The target was the bacterial enzyme guanosine-3',5'-bis(diphosphate) 3'-pyrophosphohydrolase, or a domain of it.

Target sequence: MSTLERAIVVAARAHEGQYDKGGSAYILHPLRVMMRVCTPEQRIVAVLHDVLEDTPLTVADLAREGFPLKILAALLSLSRRDGESYEAFVVRLGDDPLAREVKLADLADNSDLTRIPSPGPADLARLSRYQQASAYLQALA

Starting nanobody, numbered sequentially along the chain: EVQLVESGGGLVQTGDSLRLSCAASGSISNGYSVAWFRQAPGKQRELVARVRASGAIYYADFAKVRFTISRDTAKQTVYLQMSSLRPEDTAVYYCAVYQFKDFYWGQGTQVTVSS

Predicted starting complex, target first:
């Protein structure tokens, strides 16, 4: 059975060499999201939540690391499908309580204005989309 | 910071083939995914095909049989091979790179298919 420490190692290796728009190491985002949630399962999902989306790792790779089906299902729920609208994605992931909690923390980190200097129209549209998603998911809780 | 330049568009006839290319430059992180989208006049931009960082490939239903997406990672180039073109394939075709919760777009290349 894989631990939180193992999840952190996997995420850090997978995101190595990746940077956010501000030039900071991308791994800092999953780590901040992990720190916003409380349970061990939530933290494992949080630190891994972008691995399937942004890295070459697959769900099979994560299964070989020993992560249980509940974790893998939440990670798959948190991965937007090809051709899926953002709204449909948010509705779908909201049906998984573990994914929902992690997504709320993810949206909070993505909406942090202190890391969005001089936001343009695209940034404002993304913020509005994140606020709508957060409201929807909070109403399900 | 990421720049995408599409090429290979043009005017062709029904039944023709066409190969679109997209050259990527700038700071691209490991494990990015690439896609082709298209936008016909008066329509919403729609996904044609995507290659994920894992190598997994997706095609929209209209593209499954007739179009092939591929990438040359050494050249940072992605291709869309289009065969058996039809007038309804007429659109501006956009290359896109997905990184960190967003798409970065090229300027687009026009494909026009006449009867």

All structures and binding outcomes described here were computed, and none was measured.

In the first trial, the binder carrying S54→Q/F100→I was predicted to interact with the target far more weakly than the starting design. Binder F100, in CDR3, had packed against target Q18, Y19 and Y26, while S54, in CDR2, had only grazed target T55, P56 and T58. The variant could not be placed reliably, so the cost of the branched isoleucine could not be separated from that of the longer glutamine. The starting design remained the parent sequence, the best so far and the basis for the next change.

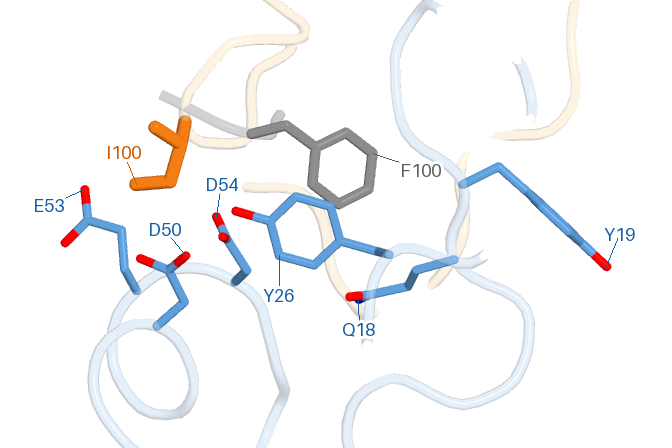
F100→I, laid onto the parent's pose, with the old side chain in gray, the new one in orange and target Q18, Y19, Y26, D50, E53 and D54 in blue. Only one of the repeated predictions is pictured each time, with dashes for its possible hydrogen bonds; the text goes by what most predictions agree on, which may be fewer bonds.

F100→Y/K101→S was likely a major setback. Binder K101 had formed salt bridges with target D50 and D106, hydrogen-bonded to H49 and rested against H29 and N110. No dependable pose emerged, but serine lacks both the reach and the charge for those acids, which seemed a likelier cause than the hydroxyl added at position 100.

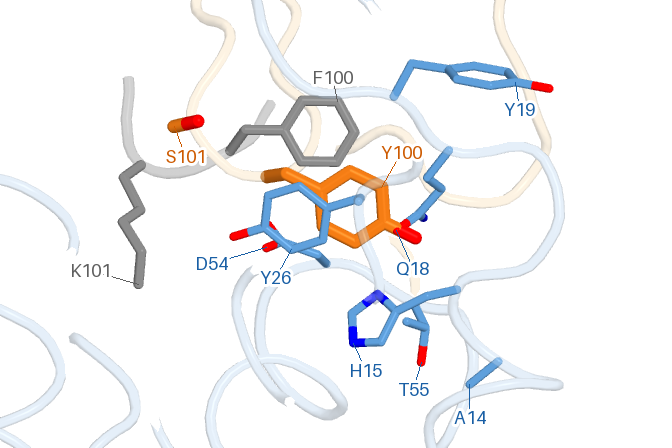
F100→Y/K101→S, laid onto the parent's pose, near target Q18, Y19, Y26 and D54.

According to the model, Y58→A/F100→L likely diminished binding sharply. The binder gave up two aromatic rings, that of Y58 in CDR2 against target D82 and that of F100 against target Q18, Y19 and Y26. Either loss could have mattered, and the variant's position was too uncertain to decide between them.

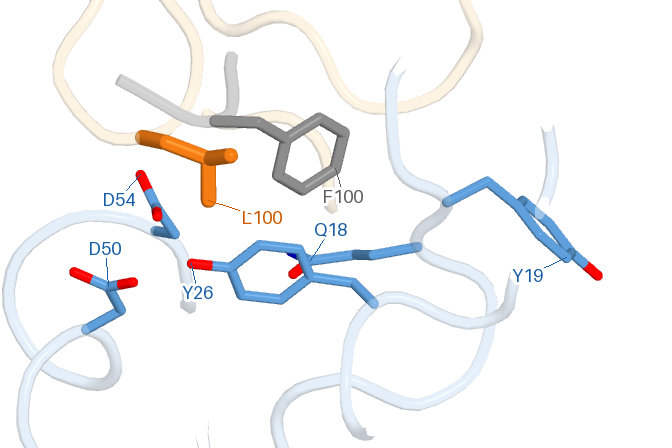
F100→L beside target Q18, Y19, Y26, D50 and D54.

Benchmarked against the parent sequence, R50→L/Y104→D ranked far lower for predicted binding, with no convincing bound arrangement. Binder R50, in CDR2, had made a salt bridge with target D82, whereas Y104, in CDR3, had merely brushed target K21. Leucine cannot pair with a carboxylate, which suggested one cause, although the new aspartate may also have contributed.

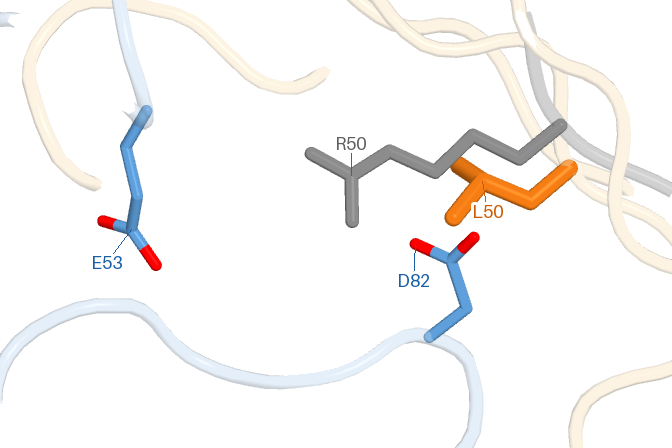
R50→L with target E53 and D82.

The R52→K/Y98→R variant was expected to bind much less tightly than the parent sequence. Binder R52, in CDR2, had bridged target E53 and D82 while hydrogen-bonding to the backbone of R80, and binder Y98, in CDR3, had packed against and hydrogen-bonded to E53. The new contacts could not be established. Lysine retains the charge but not arginine's forked array of donors, so it may have failed to hold three partners, while the tyrosine was lost as well.

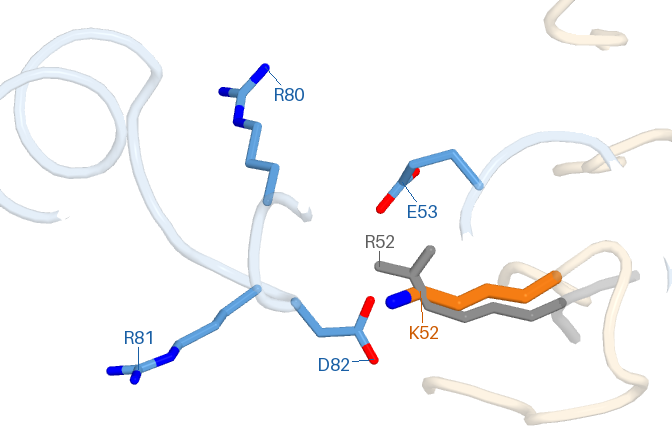
R52→K among target E53, R80, R81 and D82.

Carrying A53→S/Y58→N, the binder formed a far weaker modelled interaction than the parent sequence and had no well-defined pose. These CDR2 residues had lain against target T55 and D82, respectively. Both replacements were small and polar, and a second poor result without Y58 suggested that its ring was useful, without isolating it.

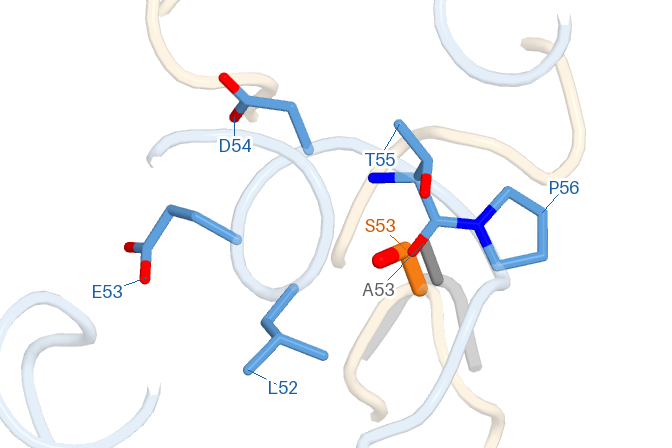
A53→S, laid onto the parent's pose, alongside target residues L52 to P56.

S54→K/D102→N was likely a large step backward. Binder D102, in CDR3, had formed a salt bridge with target R126, which a neutral amide cannot reproduce. Lysine also added length and charge where S54 had lightly touched target T55, P56 and T58. With no trustworthy placement of the variant, both explanations stayed open.

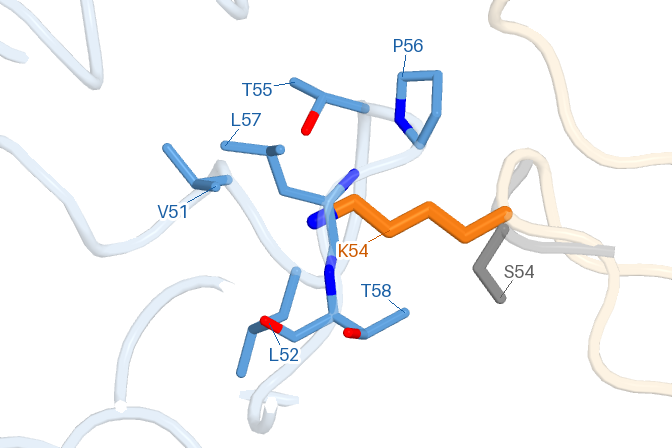
S54→K, laid onto the parent's pose, near target T55, P56, L57 and T58.

The model indicated that G31→D/A53→D likely weakened binding severely, and it offered no reliable complex. Binder G31, in CDR1, had skimmed target D54, T55 and P56, and binder A53 had packed against T55. Two carboxylates in place of very small residues may have been crowded, or repelled by this acidic stretch of the target.

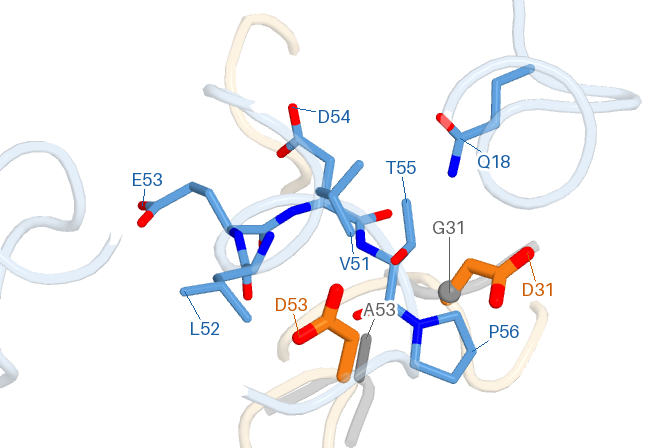
G31→D/A53→D, laid onto the parent's pose, near target Q18, E53, D54, T55 and P56.

Compared with the parent sequence, D102→E/F103→W ranked higher for predicted binding. Binder E102 kept the salt bridge to target R126 and added both packing and a salt bridge with target K21, plausibly because glutamate reaches one methylene further. Neither residue at binder position 103 made a steady target contact, although an indirect contribution from tryptophan could not be excluded. Elsewhere, binder K101 gained a hydrogen bond to target H29, and binder S29 lost its packing with target Q18. Both changes were carried forward.

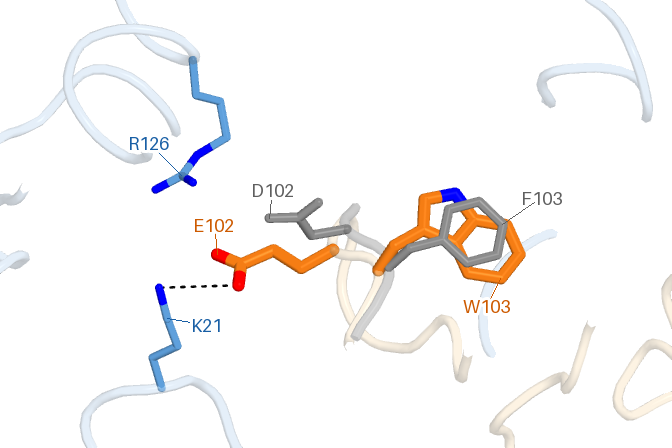
D102→E/F103→W with target K21 and R126.

The R52→D/K101→H variant was expected to bind far less tightly than the new parent sequence and could not be positioned with confidence. Aspartate reversed the charge that had joined binder R52 to target E53 and D82. Histidine, shorter than lysine and mostly neutral, was a poor candidate to maintain the salt bridges to target D50 and D106. Either change might have been enough.

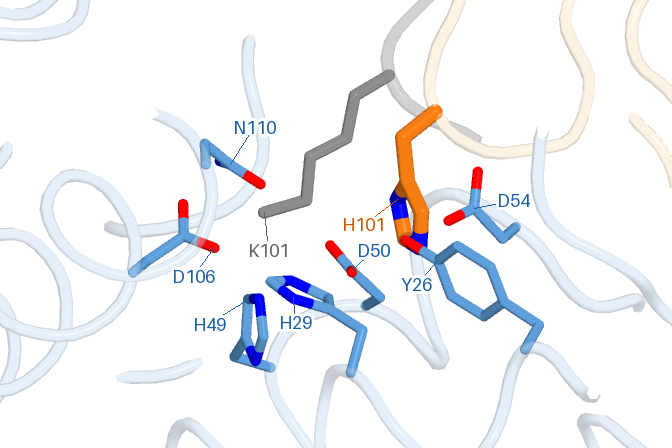
K101→H, laid onto the parent's pose, among target H29, H49, D50, D106 and N110.

With S54→Y/Y104→F, the binder's computed interaction was much weaker than that of the parent sequence, and its pose was unresolved. Binder S54 had made only glancing contact with target P56 and T58, as had binder Y104 with target K21, so the contacts did not explain the size of the drop. All three larger residues tried at position 54 had appeared in poor variants, which hinted at limited room.

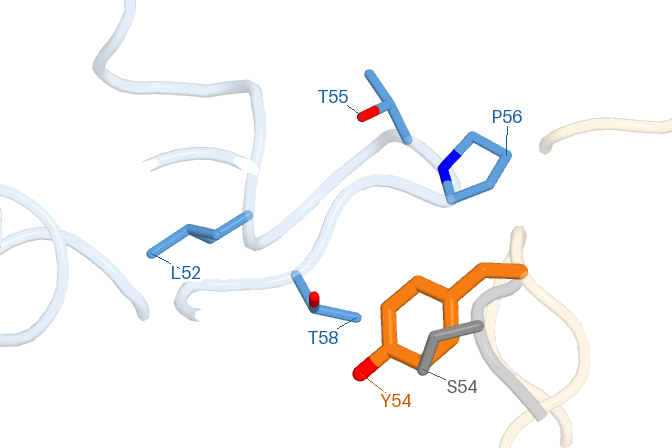
S54→Y beside target L52, T55, P56 and T58.

N30→F/G31→K was likely neutral and was not retained. In the parent sequence, these CDR1 residues had made marginal contacts, N30 with target E16 and Q18, and G31 with target Q18, D54, T55 and P56. Neither replacement engaged the target steadily. Binder Y32 gained packing against target Q18 while binder A53 lost it against target P56, perhaps an even exchange.

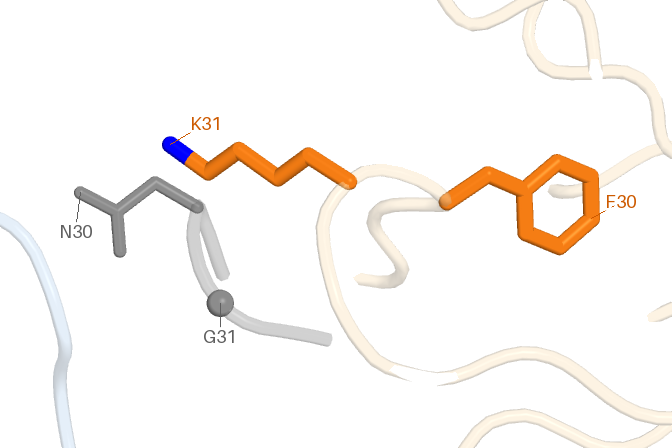
N30→F/G31→K, with the parent laid onto the new pose and no target residue close enough to be drawn.

By the model's account, N30→T/F100→A likely enhanced binding. Binder T30 only grazed target E16, and A100 kept the packing against target Y26 while giving up Q18 and Y19. Binder S29 regained its contact with Q18, although binder E102 lost its salt bridge to target K21. These contacts did not readily explain the gain, but the ring at position 100 was evidently dispensable here, and a small side chain may have let CDR3 settle more comfortably. The variant became the parent sequence.

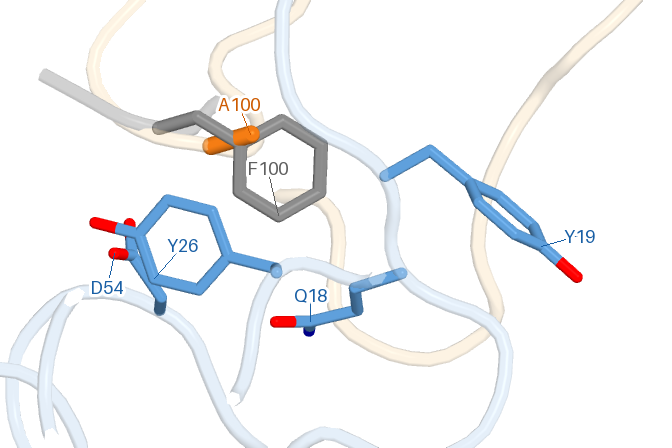
F100→A with target Q18, Y19, Y26 and D54.

Set against that parent, T30→R/G31→A ranked about equally for predicted binding and was not adopted. Binder R30, like the threonine before it, scarcely reached target E16 and formed no salt bridge. The new methyl group of binder A31 packed against target P56, a gain possibly offset by the lost contact between binder S29 and target Q18.

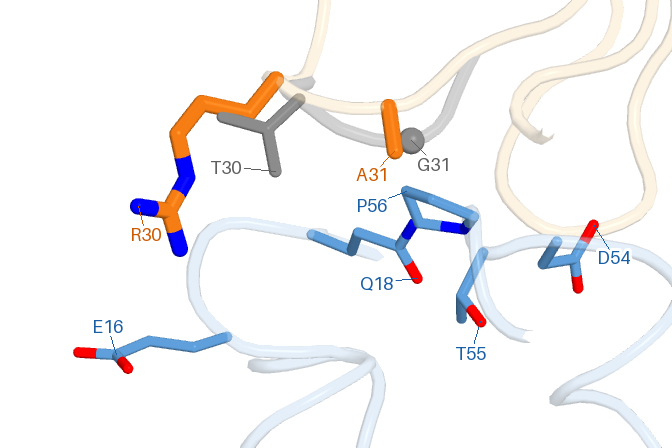
T30→R/G31→A near target E16, Q18, D54, T55 and P56.

The G31→A/Y98→G/A100→F variant was expected to bind much more loosely than the parent sequence, and no credible pose was found. Binder A31 had just been tolerated and F100 had been present in earlier parents, so suspicion fell mainly on Y98→G, which removed a ring from target E53 and may have made CDR3 too flexible. Restoring bulk where A100 had met target Y26 could have added to the penalty.

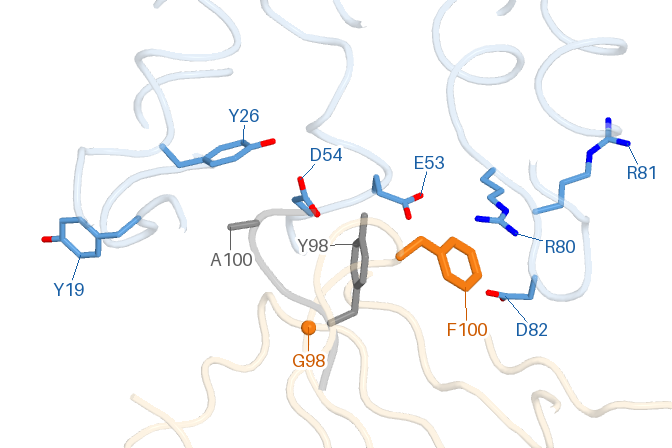
Y98→G/A100→F, laid onto the parent's pose, near target Y19, Y26, E53, D54 and D82.

Carrying S29→F/Y32→F/V34→A in CDR1, the binder formed a stronger predicted interaction than the parent sequence. Binder S29 had packed only against target Q18, whereas the broader phenylalanine reached both Q18 and D54. Binder A100 gained a backbone hydrogen bond to D54, while binder A53 lost its packing with target P56. Positions 32 and 34 had no steady target contact before or after, so F29 offered the most direct explanation, though they may have helped by reshaping the loop. All three changes were kept.

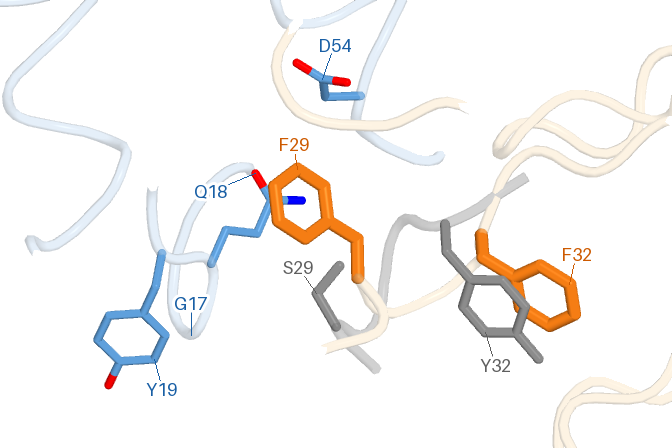
S29→F/Y32→F with target G17, Q18, Y19 and D54.

In the model, R52→D/Q99→N likely reduced binding greatly, leaving the variant without a secure placement. Binder Q99, in CDR3, had only brushed target D54. The more probable cause was the charge reversal at binder position 52, which would face target E53 and D82 with another acid and forfeit the hydrogen bond to the R80 backbone.

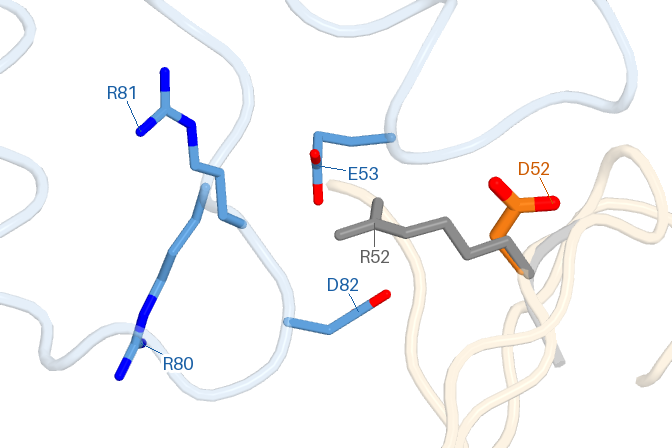
R52→D, laid onto the parent's pose, among target E53, R80, R81 and D82.

The best design overall therefore carried S29→F/N30→T/Y32→F/V34→A/F100→A/D102→E/F103→W. It was predicted to bind far better than the starting nanobody, with moderate confidence in the modelled interface.

Final sequence: EVQLVESGGGLVQTGDSLRLSCAASGSIFTGFSAAWFRQAPGKQRELVARVRASGAIYYADFAKVRFTISRDTAKQTVYLQMSSLRPEDTAVYYCAVYQAKEWYWGQGTQVTVSS

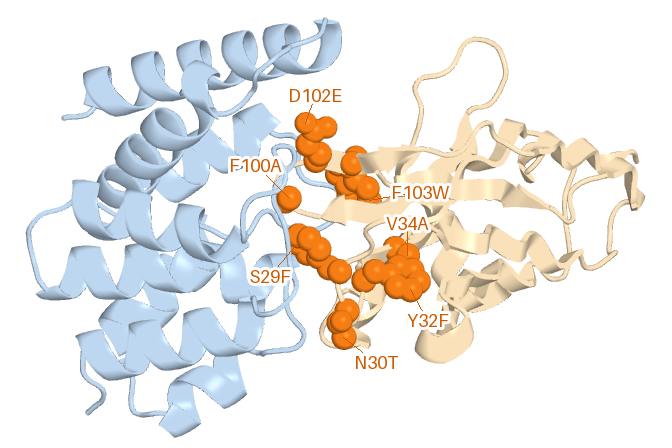
The final complex, with the target in pale blue, the binder in pale orange and the side chains that differ from the start as orange spheres.

Taken together, the predictions favored a binder that met the target's acidic residues with long, positively charged side chains. Binder R50 and R52 paired with target D82, R52 also held E53 and the R80 backbone, and binder K101 joined target D50 and D106 beside H29 and H49. Binder Y58 and framework L47 supplied packing around D82. The basic target residues K21 and R126 suited a glutamate at binder position 102, which bridged both in the final model. The preferred design also placed an aromatic residue at position 29 against target Q18 and D54, and alanines at positions 53 and 100 against target T55 and Y26, respectively.

The predictions disfavored variants that replaced binder R50, R52 or K101, neutralized position 102, removed the rings of Y58 or Y98, enlarged S54, or put acids at positions 31 and 53, whereas position 30 tolerated varied side chains. Because every trial combined changes, each of these single-position preferences remained an inference.